The starting design was an antibody Fv lying across the sulfurtransferase complex subunit TusC from Rheinheimera, with both chains touching it.

Target: MRRAVIIQQHSAWSSSAAREAQDLALALAAAEHQVTLLYRGASVTQLLPLAQPLILKDFTVTQKLFALYDIEQVAVCQQAMAEFQLSANRLRLTVDVLDEPAQRALLDLADFVVVI

Starting design: VH: QVQLVESGGGLVKPGGSLRLSCAASGFTFSSKPMTWIRQAPGQGLEWVSYINSVGIFIYYADSVKGRFTISRDNAKNSLFLQMNSLRVEDTAVYYCARARIFRGADVWGQGTTVTVSS VL: DIQMTQSPSSLSASVGDRVTITCRASQSIFEALNWYQQKPGKAPKLLIYAADILQSGVPSRFSGSGSGTDFTLTISSLQPEDFATYYCQQHRTYPLWTFGQGTRLEIK

Modelled complex:
């Protein structure tokens, strides 16, 4: 069992990377790794409610899969939230909003990091 | 067999201190967040504190901030709650629980009783 | 803070009855809701997480439903061991969890 952090950086509109990151996260969790997702940059928009269904995936299914696969943590970059004028209560998923020092601490304790 | 065992409860006067311990077994303790939840006599459940698997994300209920400190020792599979400046309203059964961000508290100990009275 | 209101606060039912307990959140929590069972003198036990996913080892007569602000726990056919207090709990405002006040289910 290893601590993995998967960093996402692309918006929902460039969905190939977002889906690949989610699939990797679930595959690592199924292999019993401790998985954290860290959303940076435009990727925080992936977590918005499905108010525009043609733009966002059915994240409710993804959230339930995260529960079933026992994903450890979902974290979002504080700077990215500010840039997109978002607060945690507007997101569909329970998240930790991390400033840069907290993100660094998270990454320093990871056994491996994947950027997608 | 997953198990959590609390200890350290007792009778203490207001303003006093107690340290609760929770011994974990049957799972990889260092990979799981932990939480304390309490229940006053005849009352519902109240979340007290949370600590992530490595001990860098720590949170408290407003009612205990500044008085209680959660900590963990992953080498000894142990969770702790240091309770200072105790008040009568802190009287409760204190449960240690394994926490999951998407699953809540999936394993609970049997609880340890803290009584604060003059 | 998100407040969780359970209804009813107590109810009486007979073995074999179908029972429904509701939980309302003061704002949307999507599916971030758990249900717990607590018997007198015992620790709570997780029944349902993510609104409708049954915890391992929980009998299939228990089910959950709902999304947003309104959630329901259903017991399809009560058994003697089901008489207990039931709590809902939101986990949308991680890590500050909020429990409902509890619903006491008693034998009629």
């Amino acid at each position: 069992m290893r601590r993995a952090v998967i960093i996402q950086q692309h918006s929902a509109w460039s969905s190939s990377a977002a889906r690949e990151a989610q699939d990797l996260a679930l595959a690592l969790a199924a292999a019993e790794h401790q998985v954290t997702l860290l959303y940076r940059g435009a990727s925080v928009t992936q977590l918005l409610p499905l108010a525009q269904p043609l733009i966002l995936k059915d994240f409710t299914v993804t959230q339930k899969l995260f529960a079933l696969y026992d994903i450890e943590q979902v974290a979002v970059c504080q700077q990215a939230m500010a840039e997109f004028q978002l607060s945690a209560n507007r997101l569909r998923l329970t998240v930790d909003v991390l400033d840069e020092p907290a993100q660094r601490a998270l990454l320093d304790l990871a056994d491996f990091v994947v950027v997608i | 067999q997953v198990q959590l065992v609390e200890s350290g409860g007792g009778l203490v006067k207001p303003g006093g201190s107690l340290r609760l311990s929770c011994a974990a077994s049957g799972f990889t303790f260092s990979s799981k967040p932990m939480t304390w939840i309490r229940q006053a006599p005849g009352q519902g459940l109240e979340w007290v504190s949370y600590i992530n698997s490595v001990g860098i994300f720590i949170y408290y209920a407003d009612s205990v901030k500044g008085r209680f400190t959660i900590s963990r020792d992953n080498a000894k599979n142990s969770l702790f709650l240091q309770m200072n400046s105790l008040r009568v309203e802190d009287t409760a059964v204190y449960y240690c629980a394994r926490a999951r961000i998407f699953r809540g508290a999936d394993v609970w100990g049997q609880g340890t009783t803290v009584t604060v009275s003059s | 803070d998100i407040q969780m209101t359970q209804s009813p606060s107590s109810l009486s039912a007979s073995v074999g009855d179908r029972v429904t307990i509701t939980c309302r959140a003061s704002q949307s929590i999507f599916e971030a809701l758990n249900w717990y069972q607590q018997k007198p003198g015992k620790a709570p036990k997780l029944l349902i997480y993510a609104a409708d996913i049954l915890q391992s080892g929980v009998p299939s007569r228990f089910s959950g439903s709902g999304s947003g602000t309104d959630f329901t726990l259903t017991i399809s056919s009560l058994q003697p061991e089901d008489f207990a207090t039931y709590y809902c709990q939101q986990h949308r405002t991680y890590p500050l969890w909020t429990f409902g006040q509890g619903t006491r289910l008693e034998i009629k």

All structures and the effects of all replacements were computed, not measured. Numbering runs sequentially along each chain. Binder residues are marked heavy or light, and unmarked residues are the target's.

Heavy Phe102 sat in a largely hydrophobic patch around Phe66, Ala67 and Val74, while heavy Lys32 and heavy Arg100 paired with Asp70. The second heavy loop reached the helix carrying Ala105 and Leu109, and the light chain covered Lys64 and the stretch from Ala88 to Thr94.

In round 1, the binder bearing heavy serine 31 to alanine and light phenylalanine 30 to tyrosine was predicted to stick about as well as the start. Heavy Ala31 kept the hydrogen bond to Gln34, which needed only its backbone, and light Tyr30 still lay against Pro49 and Arg92, though not Leu91. The start remained the working design.

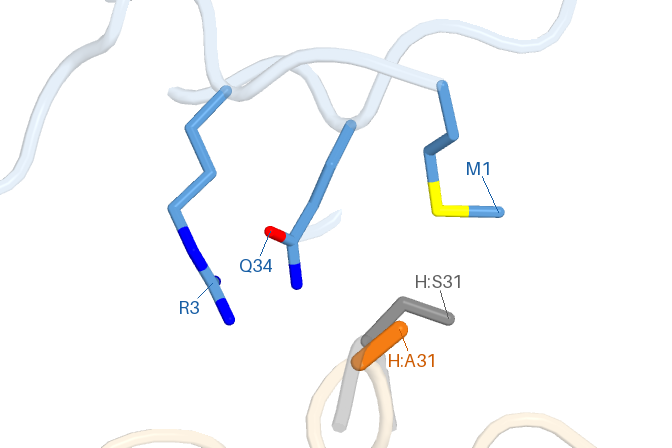
Heavy serine 31 (gray) to alanine (orange), with the target's Met1, Arg3 and Gln34 in blue. Here and below, any dashes link polar atoms that lie close in one sampled model; the description keeps to bonds found in a majority of the models.

Round 2 set heavy lysine 32 to serine and light arginine 92 to tryptophan against the working design: predicted worse. The serine lost the Asp70 salt bridge, and the tryptophan traded hydrogen bonds to the backbone of Ala88, Asn89 and Leu91 for packing against Arg92 and Leu93. Either polar loss could have been responsible.

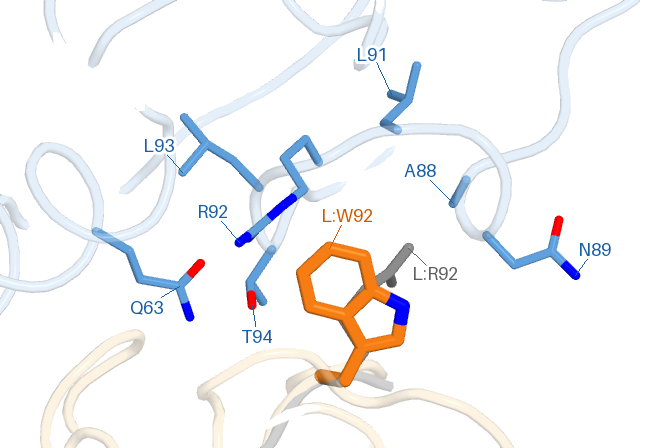
Light arginine 92 to tryptophan, near Ala88, Asn89, Arg92 and Leu93.

According to the round 3 prediction, heavy serine 31 to lysine and heavy phenylalanine 57 to tryptophan made the binder worse at holding the target. The lysine bonded to Met1's backbone and the tryptophan reached Ala102, but heavy Ser53 lost its bond to Arg3 and heavy Lys32 switched from Asp70 to Glu72. The added bulk may have displaced its neighbours.

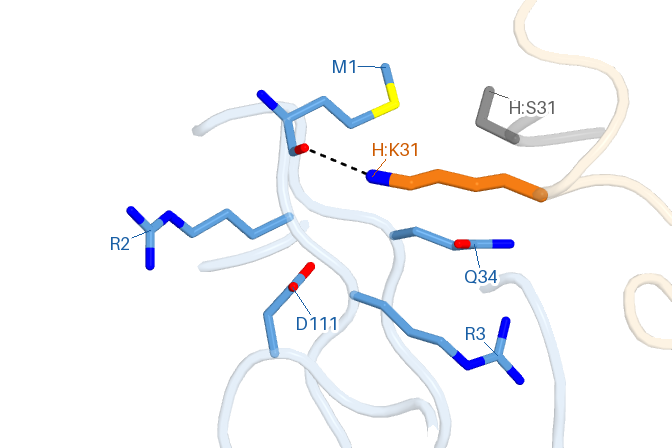
Heavy serine 31 to lysine, beside Met1, Arg3 and Gln34.

What heavy serine 53 to tyrosine and light phenylalanine 30 to lysine did in round 4 was reduce predicted binding. The tyrosine rested against Arg3 without the serine's hydrogen bond. The lysine kept Arg92 but left Pro49 and Leu91, nonpolar partners probably better suited to a ring.

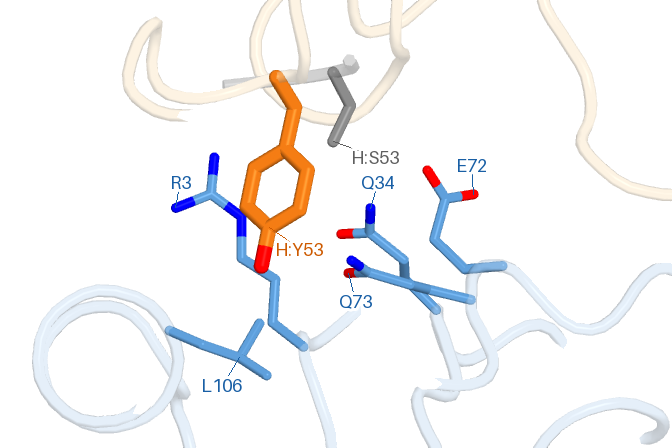
Heavy serine 53 to tyrosine, near Arg3, Glu72 and Gln73.

Round 5's binder, bearing heavy phenylalanine 57 to tyrosine, light tyrosine 49 to serine and light arginine 92 to phenylalanine, was predicted to stick far worse than the working design. Heavy Tyr57 gained hydrogen bonds to Val97 and Asp99. However, light Ser49 no longer reached Ala67, and light Phe92 could not donate the arginine's hydrogen bonds, losses that may have outweighed the gain.

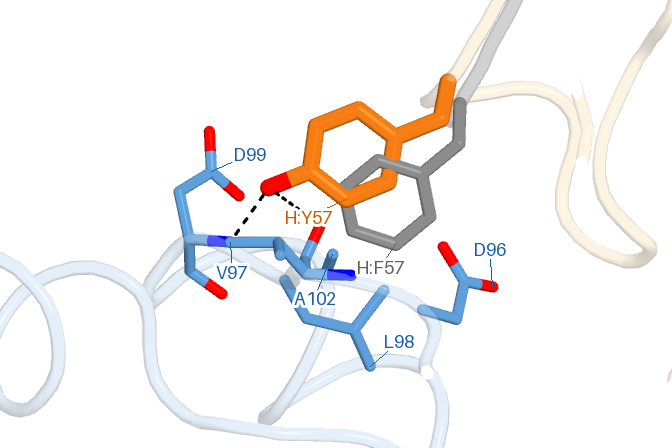
Heavy phenylalanine 57 to tyrosine, near Val97, Leu98 and Asp99, with the old binder laid onto the new pose.

Round 6 compared heavy threonine 28 to serine, heavy proline 33 to tyrosine and heavy phenylalanine 102 to tyrosine with the working design: predicted roughly equivalent. Heavy position 28 hardly met the target either way. Heavy Tyr33 bonded to Gln73, and heavy Tyr102 kept the ring's packing while bonding to Thr94's backbone. The contacts did not explain the lack of benefit, and none of the three was kept.

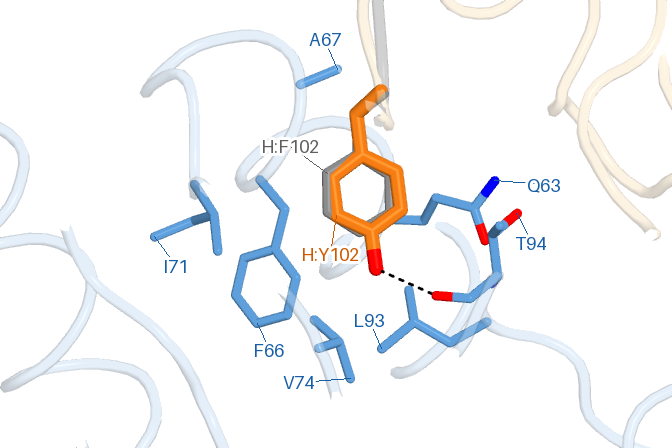
Heavy phenylalanine 102 to tyrosine, among Phe66, Ala67, Val74 and Thr94.

By the round 7 prediction, light glutamate 31 to alanine and light alanine 32 to histidine made the binder better at holding the target. Light Ala31 gave up a salt bridge with Arg92 but met Thr60 and bonded through its backbone to Gln63. Light His32 packed against Gln63 and Leu93 and hydrogen-bonded to Gln63 and Arg92's backbone, apparently filling a site the old alanine had only grazed. Both entered the working design.

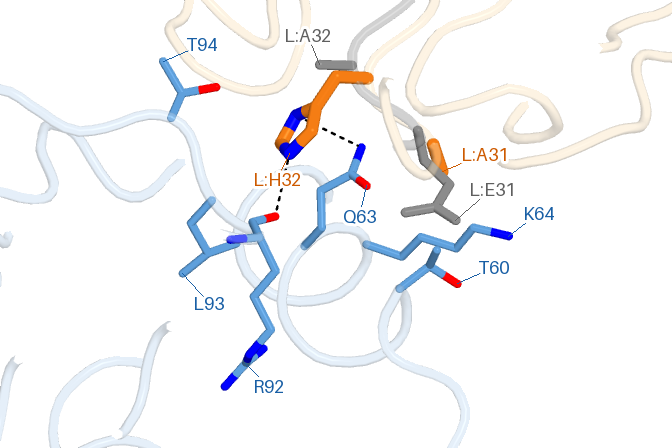
Light alanine 32 to histidine and light glutamate 31 to alanine, near Thr60, Gln63 and Arg92.

The effect of heavy phenylalanine 102 to tyrosine and light arginine 92 to lysine, in round 8, was to boost predicted binding. The tyrosine again bonded to Thr94's backbone, while the lysine bonded to the backbone of Ala88 and Leu91 and lay against Leu93. Both were carried forward. Since the tyrosine had also appeared in the neutral round 6, the gain may have depended on the lysine or on the changed surroundings.

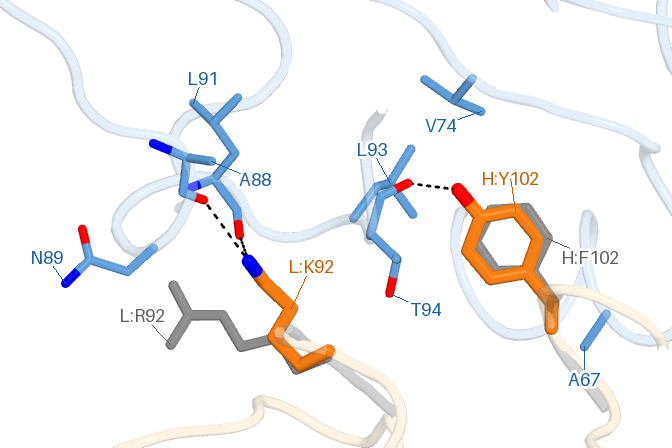
Heavy phenylalanine 102 to tyrosine and light arginine 92 to lysine, with Ala88, Leu91 and Thr94.

In round 9, the binder bearing heavy valine 54 to threonine, heavy glycine 55 to serine and heavy phenylalanine 57 to valine was predicted to stick better than the working design, and replaced it. The threonine kept Arg3 and Leu109, the serine made no lasting contact, and the new valine met Asp96. Heavy Ile56 gained Ala102 and Leu106, suggesting that the loop had settled more closely against the helix.

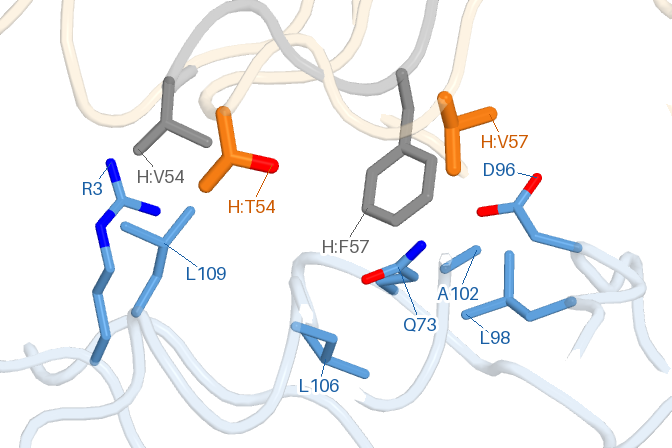
Heavy phenylalanine 57 to valine and heavy valine 54 to threonine, near Arg3, Asp96 and Leu109.

Round 10 set heavy arginine 103 to tryptophan and light phenylalanine 30 to arginine against the working design: predicted far worse. The tryptophan still touched Ala67 but lost the hydrogen bonds to the backbone of Ala67 and Leu68. Light Arg30 kept Pro49 but left Phe59, Leu91 and Arg92, perhaps because a positive charge suited neither nonpolar neighbours nor another arginine.

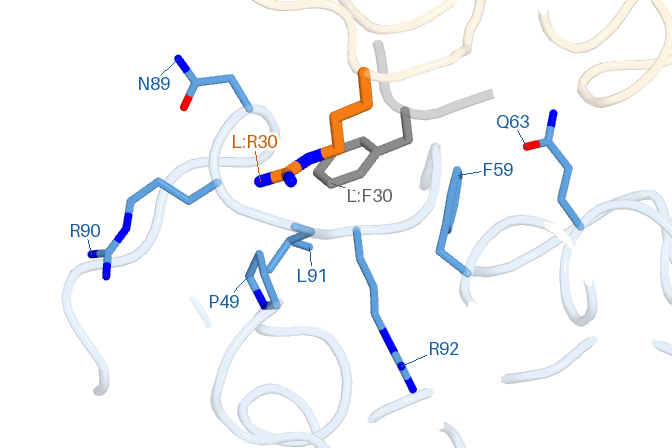
Light phenylalanine 30 to arginine, near Pro49, Phe59, Leu91 and Arg92.

According to the round 11 prediction, heavy lysine 32 to arginine and light tyrosine 49 to asparagine made the binder worse at holding the target. The Asp70 salt bridge survived, whereas the smaller asparagine only brushed Ala67. Lost framework packing was a plausible cause, though the arginine could not be excluded.

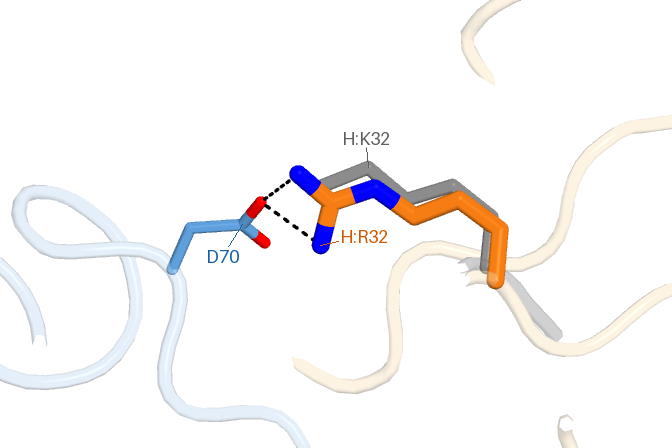
Heavy lysine 32 to arginine, beside Asp70.

What heavy tyrosine 59 to phenylalanine and heavy arginine 103 to tyrosine did in round 12 was sharply reduce predicted binding. Without the hydroxyl, heavy Phe59 lost Asp96. Heavy Tyr103, like the earlier tryptophan, touched Ala67 without bonding to the backbone, again suggesting that a ring could not stand in for arginine's hydrogen bond donors.

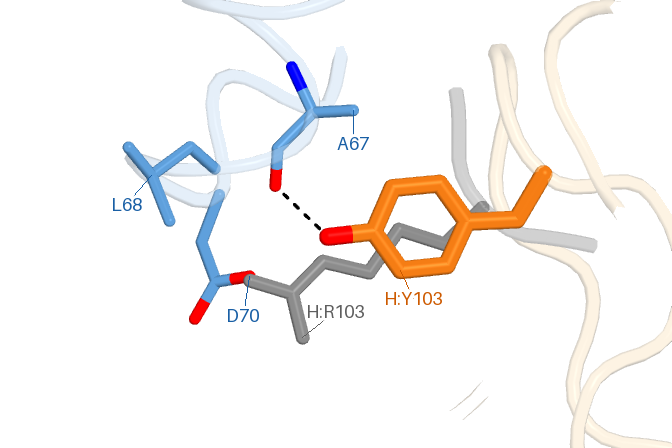
Heavy arginine 103 to tyrosine, near Ala67, Leu68 and Asp70.

Round 13's binder, bearing heavy lysine 32 to arginine, light histidine 32 to arginine and light histidine 91 to aspartate, was predicted to stick worse than the working design. These positions kept their contacts, except the bond from light position 32 to Arg92's backbone. Packing elsewhere was both gained and lost, leaving no clear explanation.

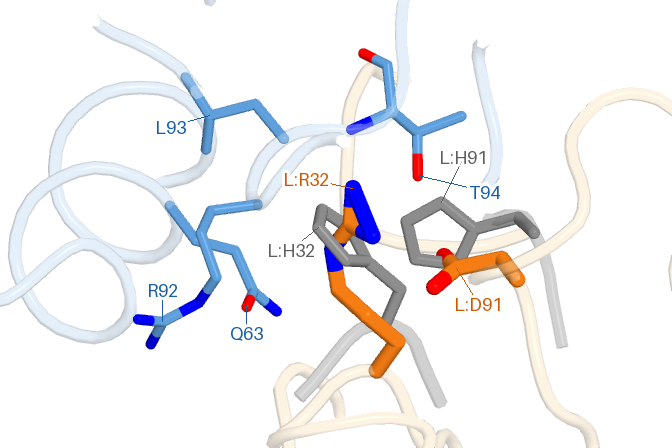
Light histidine 32 to arginine and light histidine 91 to aspartate, near Gln63, Arg92 and Thr94.

Round 14 compared heavy tyrosine 59 to aspartate and heavy tyrosine 102 to leucine with the working design: predicted far worse. The aspartate lost the bond to Asp96, being shorter and of like charge. The leucine retained Phe66 and Ala67 but reached neither Val74 nor Thr94, probably underfilling the site.

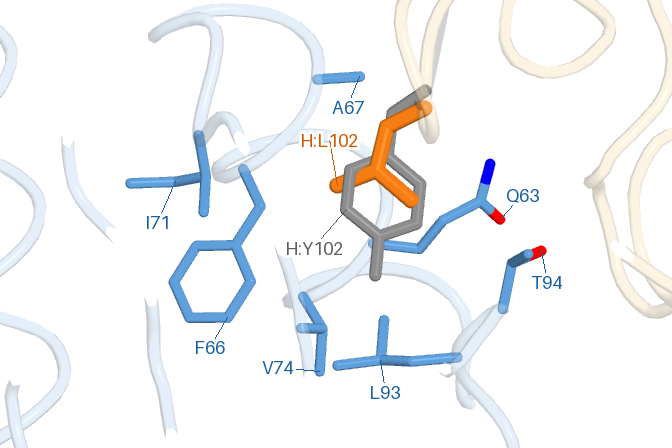
Heavy tyrosine 102 to leucine, among Phe66, Ala67, Val74 and Thr94.

By the round 15 prediction, heavy serine 30 to valine and heavy isoleucine 56 to lysine made the binder far worse at holding the target. The valine lost a backbone hydrogen bond to Arg3, and the lysine left Leu106 and Leu109, a surface likely to disfavor charge. Heavy Lys32 also parted from Asp70.

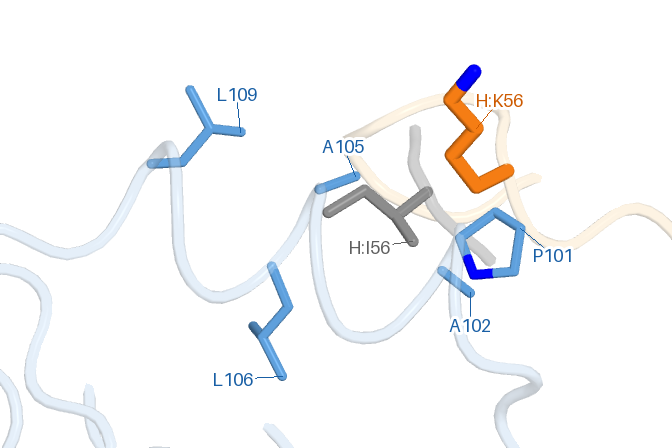
Heavy isoleucine 56 to lysine, near Ala102, Ala105, Leu106 and Leu109.

The best design overall was the working design from round 9, combining the replacements of rounds 7, 8 and 9. It was predicted to bind far better than the start, with a confidently modelled interface.

Final design: VH: QVQLVESGGGLVKPGGSLRLSCAASGFTFSSKPMTWIRQAPGQGLEWVSYINSTSIVIYYADSVKGRFTISRDNAKNSLFLQMNSLRVEDTAVYYCARARIYRGADVWGQGTTVTVSS VL: DIQMTQSPSSLSASVGDRVTITCRASQSIFAHLNWYQQKPGKAPKLLIYAADILQSGVPSRFSGSGSGTDFTLTISSLQPEDFATYYCQQHKTYPLWTFGQGTRLEIK

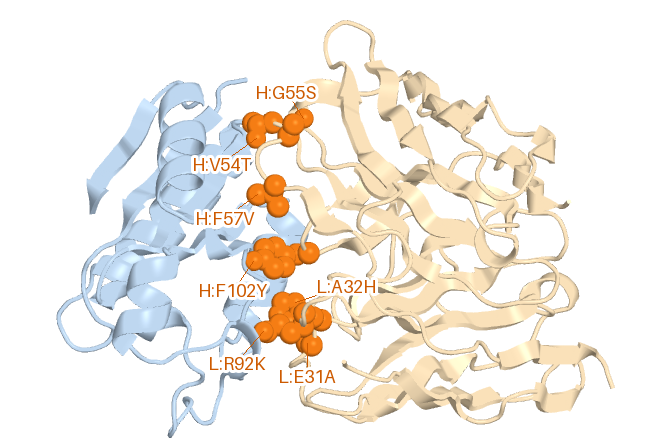
The final complex, target pale blue and binder pale orange, with side chains that differ from the start as orange spheres.

Because replacements came in groups, preferences at single positions remained inferences. The predictions favored an aromatic ring at heavy 102, where tyrosine also reached Thr94's backbone, and nonpolar packing from heavy Ile56, light Phe30 and light Tyr49. Around these they favored polar partners: heavy Lys32 and heavy Arg100 for Asp70, heavy Tyr59 for Asp96, light His32 beside a small light Ala31 for Gln63, and heavy Arg103 and light Lys92 for the target's backbone. The better heavy loop had compact valine at 57. Designs were predicted to suffer when they put rings at heavy 53, heavy 103 or light 92, placed positive charge at heavy 56 or light 30, enlarged heavy 57, shrank light 49 or heavy 102, or removed the tyrosine at heavy 59.